The surface this nanobody covers on its target, a bacterial 3-isopropylmalate dehydratase (possibly a single domain of the enzyme), consists of a short strand, the loops around it and the edges of nearby helices. It offers a mixture of hydrophobic side chains, charged groups and exposed backbone.

The target sequence is: MRDIAVDAVFVGSCTNGRIEDLRVVADILRGRKVAEGVQMLVVPGSMRVRAQAESEGLGQIFTAAGAQWRQAGCSMCLGMNPDQLSPGQRCASTSNRNFEGRQGKGGRTHLVSPAVAAATAVRGKLSSPADLNS

The starting nanobody sequence is: AVQLQASGGGFVQPGGSLRLSCAASGFHMMMGANGWFRQAPGKEREFVSYIFIDTHRQYYEDSVKGRFTISRDNSKNTVYLQMNSLRAEDTATYYCAAYDSYLDRSETWQYWGQGTQVTVSS

Predicted complex (target, then binder):
């Protein structure tokens, strides 16, 4: 029904990137690749979460899929950075300051669950995990 | 058209509890989120919580963590906010909101209810 292409996918933030979210994303990305032309960033919520993800091998899954596995940090952790998007580009993000009452700059960012974010990264367009099995 | 009807507000003493409901009509969203916001007189509207429709993954503003719980009954297309350990500073009009991830103009919450008043006082 919907063919909404995205240019970027962002998972996590300094306040919202929980280990459970990273596990969901890794399970979907395992054995798959981020679509051509899509930039995917994965940001753990804290240094402790990052260390746990490394101990579980999740970082290797992210990088093998072609995602950028980032340090915990605030400058790009909200998944909502208009300076990284050209006019007309779209992002799917698990977090977005606009949805917490803050005024964001004019990127087109779709708020999605971690599972939808991962599936979208693989297909290059808004997708559910079920869409990967067809 | 999507319509959101918030209810469950009222008067309660400090330490008490209330359960807010927000029923949606017009269509069922498959991917997106429901949220709660509040606005006290003379203050800006502030974020309280949101929940993803597909996974029920929840997010909370720090001042309500551990006291408020958002939940959703997908079969009834209804979102709830259980508010416990209420304080005077929780007094506000509470608004529910909805967001469909697939709408092209999806930079923020797309649908808003009229609000329900919560008053916490001795």
């Amino acid at each position: 029904m919907r063919d909404i292409a995205v240019d970027a996918v962002f998972v996590g933030s300094c306040t919202n990137g929980r280990i459970e979210d990273l596990r969901v994303v890794a399970d979907i990305l395992r054995g798959r690749k981020v679509a051509e032309g899509v930039q995917m960033l994965v940001v753990p919520g804290s240094m402790r979460v990052r260390a746990q993800a490394e101990s579980e091998g999740l970082g290797q899954i992210f990088t093998a899929a072609g995602a950028q596995w980032r340090q915990a940090g605030c400058s790009m952790c909200l998944g909502m950075n208009p300076d990284q998007l050209s006019p007309g580009q779209r992002c799917a993000s698990t977090s977005n300051r606009n949805f917490e009452g803050r005024q964001g700059k004019g990127g087109r960012t779709h708020l999605v669950s971690p599972a939808v974010a991962a599936a979208t990264a693989v297909r290059g367009k808004l997708s559910s995990p079920a869409d990967l099995n067809s | 058209a999507v319509q959101l009807q918030a209810s469950g507000g009222g008067f309660v003493q400090p330490g008490g509890s209330l359960r807010l409901s927000c029923a949606a009509s017009g269509f069922h969203m498959m991917m997106g989120a429901n949220g709660w916001f509040r606005q006290a007189p003379g203050k800006e509207r502030e974020f309280v919580s949101y929940i993803f429709i597909d996974t029920h993954r929840q997010y909370y503003e720090d001042s309500v963590k551990g006291r408020f719980t958002i939940s959703r009954d997908n079969s009834k297309n209804t979102v709830y906010l259980q508010m416990n350990s209420l304080r005077a500073e929780d007094t506000a009009t509470y608004y529910c909101a909805a967001y469909d991830s697939y709408l092209d103009r999806s930079e923020t919450w797309q649908y808003w209810g009229q609000g329900t008043q919560v008053t916490v006082s001795s």

All structures and outcomes here are computed, so they are plausible predictions that no measurement has verified. Residues are numbered sequentially along each chain, without an antibody numbering scheme. Every replacement is in the binder, and each variant is built on and ranked against the current lead, the best design up to that point.

Phe52Lys changes a CDR2 residue whose ring rests against target Leu111, Val112 and Ser113. The computed result is much weaker binding, and the starting design remains the current lead. No reliable bound arrangement emerges, probably because a flexible, charged lysine is a poor substitute for a flat ring on this largely nonpolar patch.

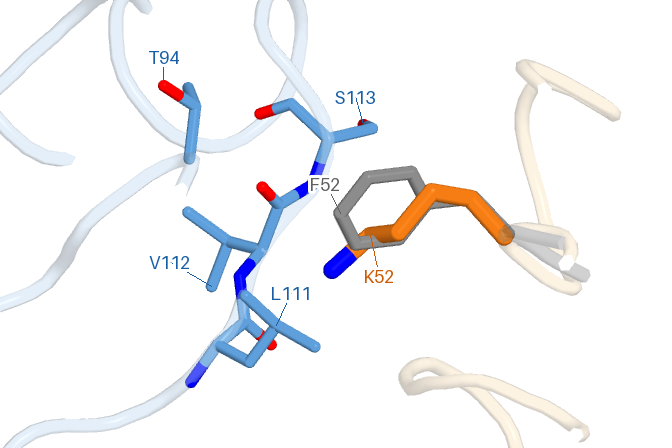
Phe52Lys laid onto the earlier pose, with the old side chain gray, the new one orange and target Thr94, Leu111, Val112 and Ser113 blue. Dashes in these pictures mark polar contacts in a single prediction; the text counts only contacts that most of the models share.

Leu103Ser + Glu107Pro alters CDR3, where Leu103 grazes target His110 and Glu107 makes a backbone hydrogen bond to target Asn98. This variant shows improved predicted binding and becomes the current lead. Both new residues touch the target only lightly, but contacts shift elsewhere. Binder Tyr50 gains a hydrogen bond to the backbone of target Thr94 and contact with target Asn96, and binder Asp104 gains a salt bridge to target Arg2. Meanwhile, binder Phe47 leaves target Glu100, and binder Trp109 loses its hydrogen bond to target Phe99. Proline restricts the backbone and may help shape the loop, though neither replacement can be credited alone.

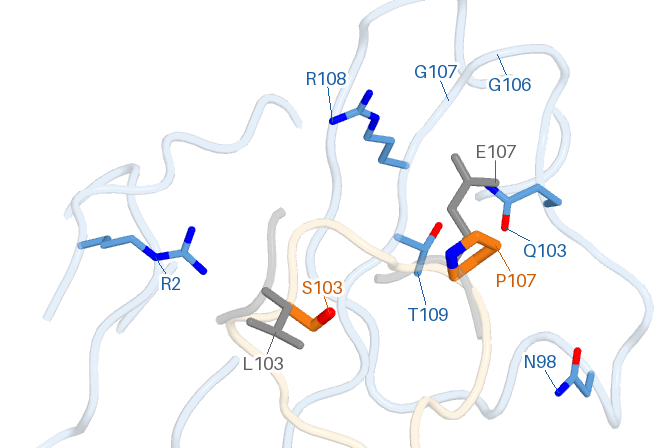
Leu103Ser + Glu107Pro near target Arg2, Asn98, Gln103 and Thr109.

Tyr99Ser replaces a CDR3 tyrosine that lies against target Leu111 and hydrogen-bonds to its backbone. Under this replacement, predicted binding is far worse, so the current lead stands. The binder cannot be placed with confidence. Serine keeps a hydroxyl but is probably too short to cover the leucine.

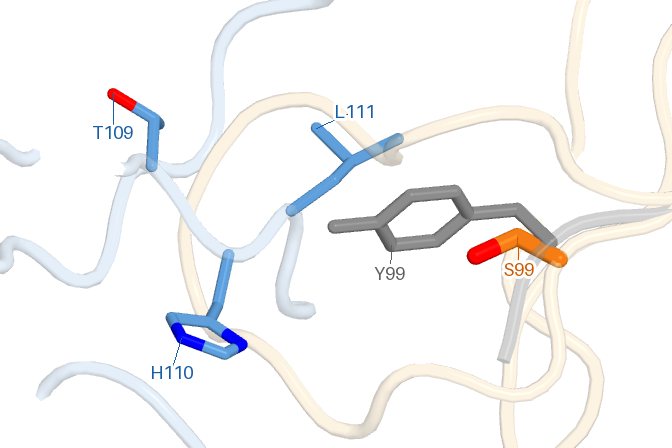
Tyr99Ser laid onto the earlier pose beside target Thr109, His110 and Leu111.

Phe52Lys + Ser106Arg changes the ring over target Leu111 to Ser113, along with a CDR3 serine that hydrogen-bonds to the backbone of target Thr109. Binding is computed to be much weaker, and the pair is dropped. There is no dependable pose to inspect. Lys52 alone has the same effect, so little can be learned about Arg106.

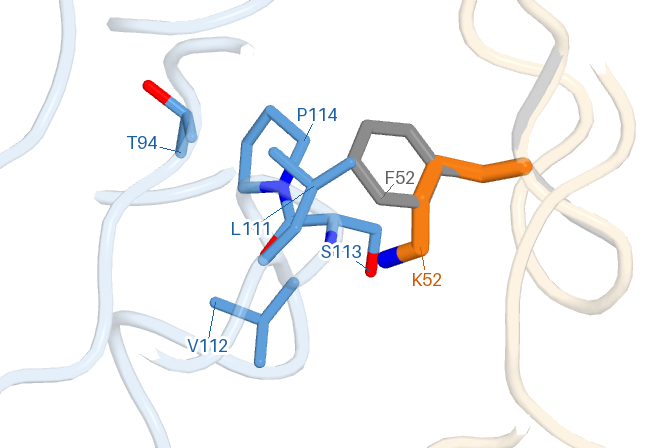
Phe52Lys laid onto the earlier pose among target Thr94 and Leu111 to Pro114.

Tyr102Trp enlarges a CDR3 residue that contacts target Met1, Ile4 and Leu126 and hydrogen-bonds with target Arg2 and the Leu126 backbone. The variant shows improved binding in the prediction and becomes the current lead. Tryptophan keeps that packing and also reaches target Val116 and Ser127, trading the hydrogen bond to Leu126 for one to the Arg2 backbone. Binder Ser103 gains a backbone hydrogen bond to target His110, while binder Met31 loses contact with Val116. The larger ring probably fills the hydrophobic space between the target's terminal segments more completely.

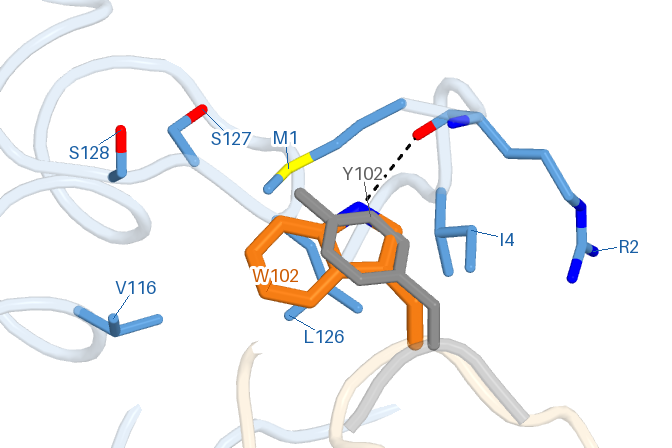
Tyr102Trp among target Met1, Arg2, Ile4, Val116, Leu126 and Ser127.

Asp104Ile + Trp109Phe replaces a CDR3 aspartate that forms salt bridges with target Arg2 and Arg90, and a tryptophan in the same loop that brushes target Asn96 and Leu111. Under this pair, predicted binding is essentially unaffected, and the current lead is kept. Ile104 now meets target Ile4, and Phe109 meets target Phe99. The new packing may offset the lost salt bridges, or those bridges may contribute little, as is common where water competes for the charges.

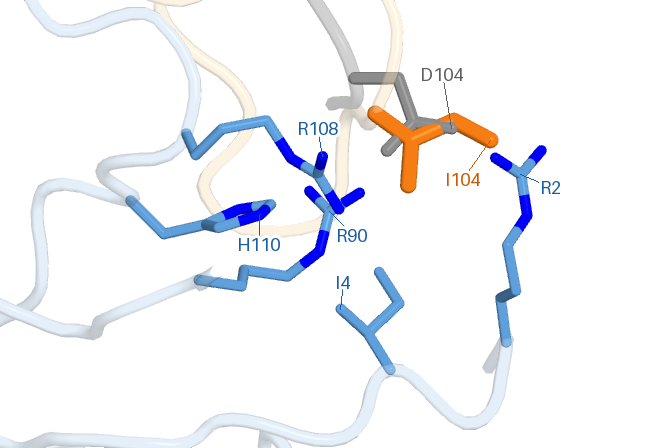
Asp104Ile with target Arg2, Ile4, Arg90, Arg108 and His110.

Tyr99Ile + Pro107Val changes the tyrosine on target Leu111 and a proline that, in the current lead, rests on target Phe99 and Gln103. Computed binding is about the same, and neither replacement is carried forward. Ile99 still covers Leu111, without the hydrogen bond. Val107 makes no lasting contact, and binder Trp109 settles against target Asn96. Set beside the serine result, this suggests that hydrophobic bulk matters more than a hydroxyl at binder position 99.

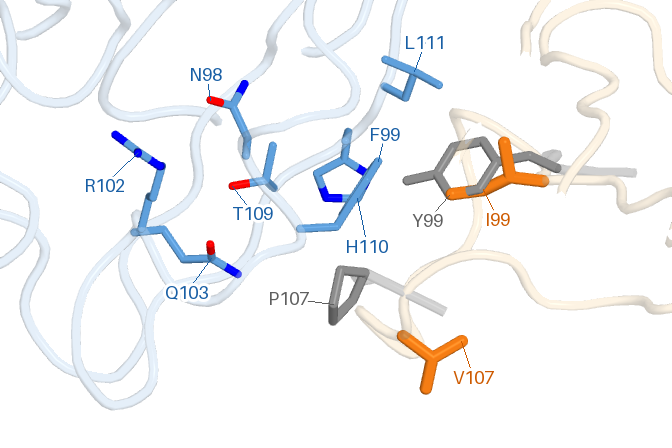
Tyr99Ile + Pro107Val near target Phe99, Gln103, His110 and Leu111.

Tyr99Ser, now in a design carrying Trp102, again replaces the ring that covers and hydrogen-bonds to target Leu111. The variant shows greatly reduced predicted binding and is set aside. No trustworthy pose is found, so the extra packing at binder position 102 apparently cannot make up for uncovering the leucine.

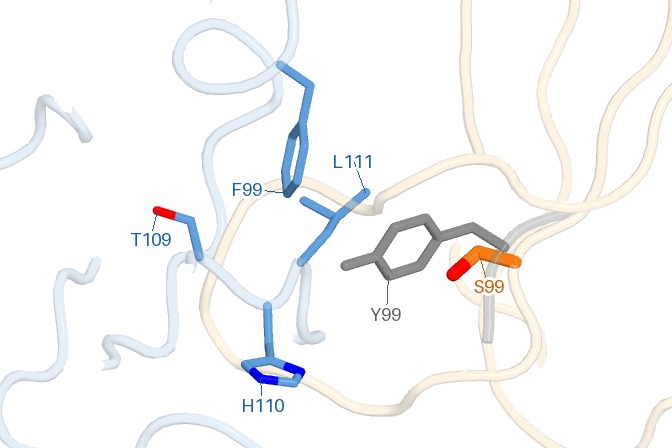
Tyr99Ser laid onto the earlier pose beside target Phe99 and Thr109 to Leu111.

Pro107Leu replaces the proline lying against target Phe99 and Gln103. With leucine there, modelled binding is roughly unaffected, and proline stays. Leu107 skims target Asn96, Asn98, Phe99 and Gly107 to Thr109. Binder Phe47 regains target Glu100, and binder Thr108 and Trp109 hydrogen-bond to the backbone of target Asn98 and Phe99, respectively. This part of CDR3 seems to have comparable ways of sitting, with no strict need for proline.

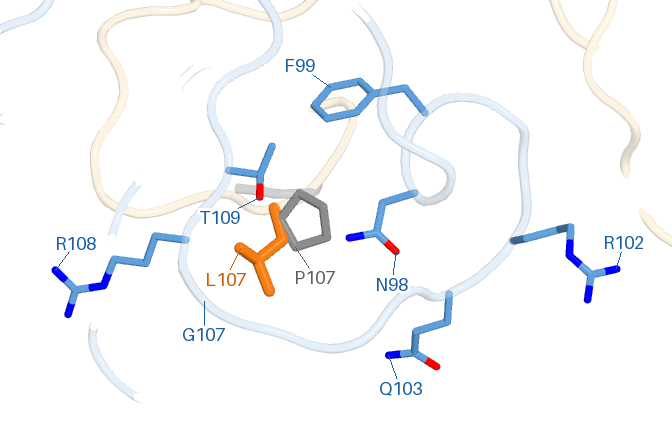
Pro107Leu near target Asn98, Phe99, Gln103 and Gly107 to Thr109.

Arg57Ala + Asp104Gly replaces two charged residues. Arg57, in CDR2, hydrogen-bonds to the backbone of target Asn16 and forms a salt bridge with target Asp21, while lying against the like-charged target Arg18. Asp104 pairs with target Arg2 and Arg90. The computation gives tighter binding, making this the current lead. Ala57 rests on target Pro114, and binder Phe52 reaches target Thr94. Binder Gly104 and Trp102 make backbone hydrogen bonds to target His110 in place of the one from Ser103, and binder Ser106 pairs backbone to backbone with target Thr109. Relief of repulsion near Arg18 could help, as could glycine letting CDR3 fit the strand more closely, but the two effects are not separated.

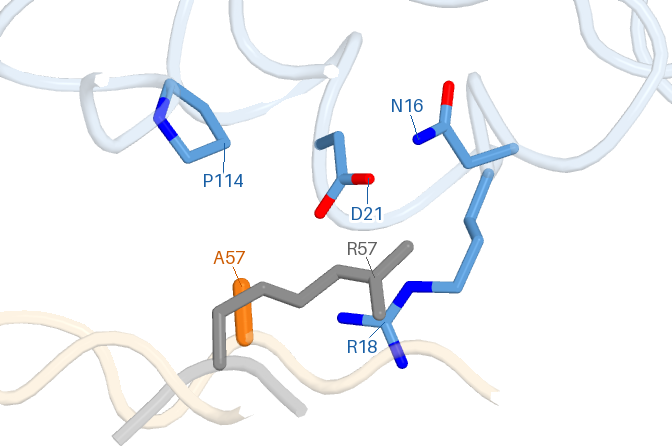
Arg57Ala with target Asn16, Arg18, Asp21 and Pro114.

Ala33Gln lengthens a CDR1 residue that only just reaches target Leu111. This variant shows sharply reduced predicted binding and is not kept. Gln33 presses against Leu111 and hydrogen-bonds to its backbone, and binder Tyr99 gains contact with target Phe99. However, binder Tyr50 loses a hydrogen bond to the target Asn96 backbone, while binder Phe52 and Ala57 lose target Thr94 and Pro114, respectively. The longer side chain probably wedges CDR2 away, a reminder that local gains must be weighed against the whole interface.

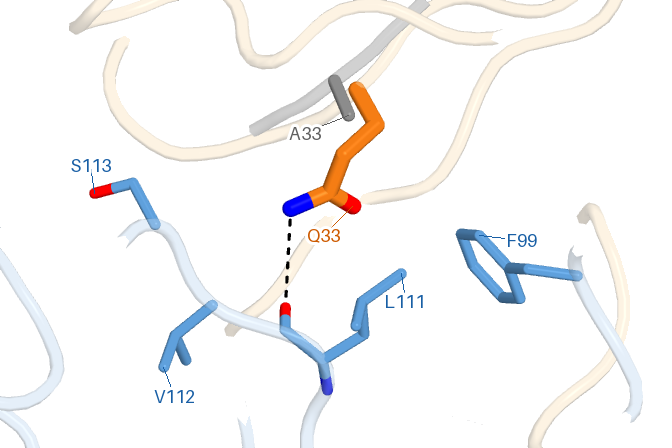
Ala33Gln beside target Phe99, Leu111, Val112 and Ser113.

Asp54Trp replaces a CDR2 aspartate that hydrogen-bonds to target Ser113. Under this replacement, binding is expected to be far worse, and aspartate stays. The binder finds no convincing placement. Ser113 sits just before a helix, whose starting end generally suits a negative charge. Tryptophan lacks that charge, cannot accept the hydrogen bond and may also be too large.

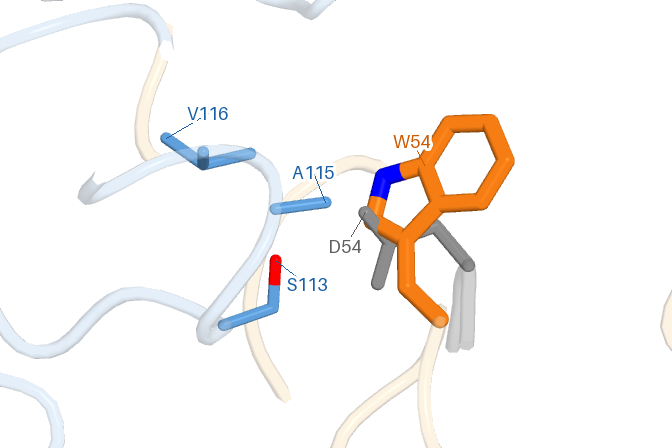
Asp54Trp laid onto the earlier pose near target Ser113, Ala115 and Val116.

Phe52Tyr + Tyr99Ile adds a hydroxyl to the ring covering target Thr94 and Leu111 to Pro114, and changes the tyrosine bonded to target Leu111. Computed binding is much weaker, leaving the current lead in place. Tyr52 keeps its packing and adds hydrogen bonds to the backbone of target Thr94 and Val112. Yet Ile99 hardly reaches Leu111, and binder Trp102, Gly104 and Ser106 lose their backbone hydrogen bonds to the target strand. Since Ile99 is tolerated in an earlier variant, the added hydroxyl may be shifting the binder, but the backgrounds differ and the cause is not isolated.

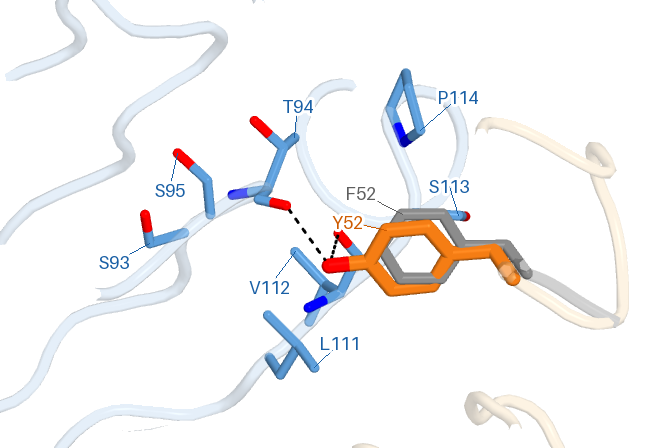
Phe52Tyr among target Ser93 to Ser95 and Leu111 to Pro114.

Tyr99Ser, this time alongside Ala57 and Gly104, replaces a tyrosine that still lies on target Leu111 and bonds to its backbone. The variant shows much reduced binding in the model and is discarded. Its pose is again uncertain, suggesting that the need for a substantial side chain here persists as the rest of the interface changes.

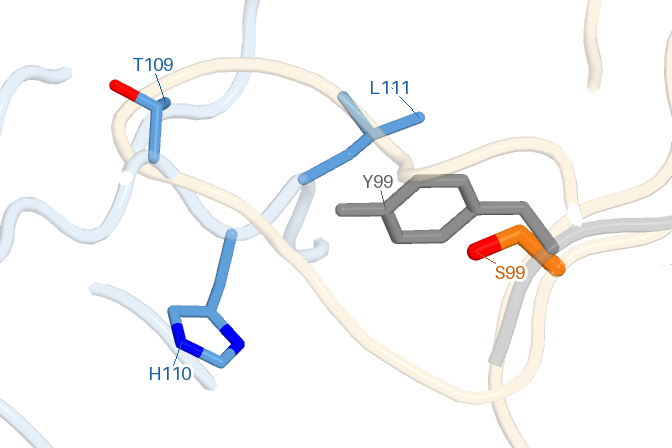
Tyr99Ser laid onto the earlier pose next to target Thr109, His110 and Leu111.

Ser101Asp + Ser106Thr changes two CDR3 serines. Ser101 hydrogen-bonds with target His110 and the Leu111 backbone and touches target Val112, while Ser106 lies against target Thr109, their backbones paired. Under these replacements, predicted binding is far worse, and both serines stay. No reliable complex results. Burying a charge against the strand is a plausible cause, although threonine's extra methyl could also disturb the pairing.

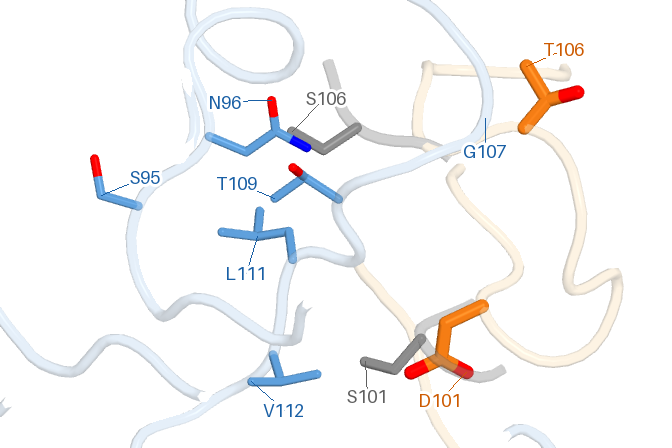
Ser101Asp + Ser106Thr laid onto the earlier pose near target Asn96, Thr109, Leu111 and Val112.

Phe52Lys + Arg105Gly replaces the ring over target Thr94 and Leu111 to Pro114, plus a CDR3 arginine that hydrogen-bonds to the target Gly107 backbone and lies against the like-charged target Arg108. Much weaker binding is computed, and the pair is not adopted. The binder has no well-defined placement. Lys52 is probably enough to explain this, which leaves the effect of Gly105 unknown.

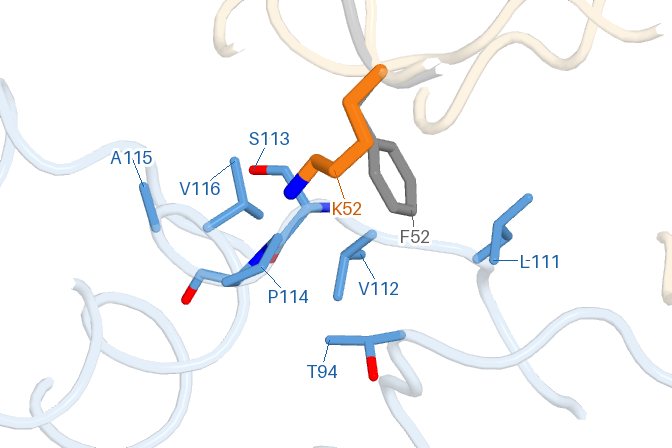
Phe52Lys laid onto the earlier pose with target Thr94 and Leu111 to Val116.

Phe52Val puts a smaller hydrophobic residue in place of that ring over target Thr94 and Leu111 to Pro114. The variant shows greatly reduced predicted binding, so phenylalanine stays. Again no credible pose emerges. Being nonpolar is apparently insufficient, and the patch seems to need the ring's breadth and reach.

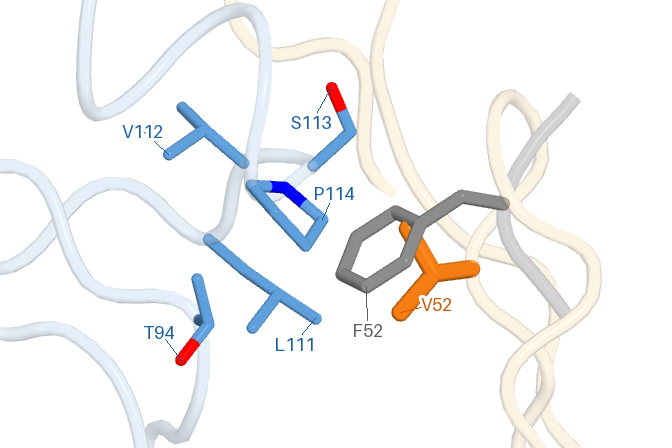
Phe52Val laid onto the earlier pose with target Thr94 and Leu111 to Pro114.

The best design in this ranked series carries Arg57Ala + Tyr102Trp + Leu103Ser + Asp104Gly + Glu107Pro. It is predicted to bind far better than the starting nanobody, with a confidently modelled interface.

Its sequence is: AVQLQASGGGFVQPGGSLRLSCAASGFHMMMGANGWFRQAPGKEREFVSYIFIDTHAQYYEDSVKGRFTISRDNSKNTVYLQMNSLRAEDTATYYCAAYDSWSGRSPTWQYWGQGTQVTVSS

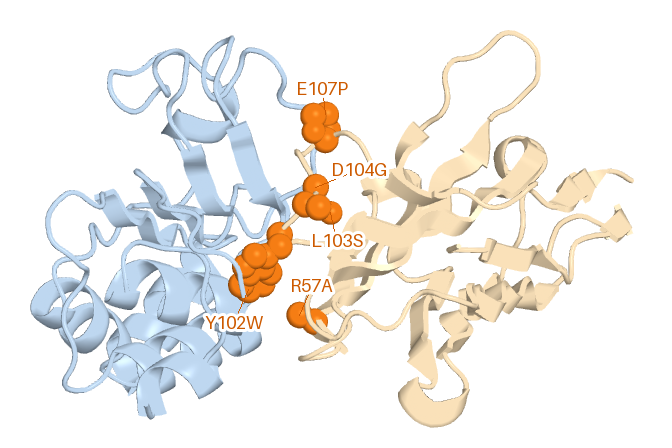
The whole final complex, with the target pale blue, the binder pale orange and the side chains that differ from the start as orange spheres.

The predictions favor a binder that covers target Leu111 and follows the neighboring backbone closely. In CDR2, that means phenylalanine at 52 and a small hydrogen-bond acceptor such as aspartate at 54, facing target Ser113. Binder Tyr50, Tyr59 and Trp109 add contacts around target Asn16 and Asn96, although their individual contributions are untested. In CDR3, the predictions favor a bulky residue, with tyrosine the safest, at 99, and tryptophan at 102 to span target Met1, Ile4, Val116 and Leu126. Small residues at binder positions 101, 104 and 106 appear to suit the target strand, and alanine at 57 fits against target Pro114, though this evidence comes from paired replacements. Binder position 107 is comparatively tolerant, and the salt bridges from 57 and 104 appear dispensable.

The predictions argue against lysine or valine at binder position 52, serine at 99, glutamine at 33 and tryptophan at 54, as well as the pairs Phe52Tyr + Tyr99Ile and Ser101Asp + Ser106Thr. On this surface, an added hydrogen bond is not expected to help if it comes at the cost of CDR2's packing or CDR3's close fit along the strand.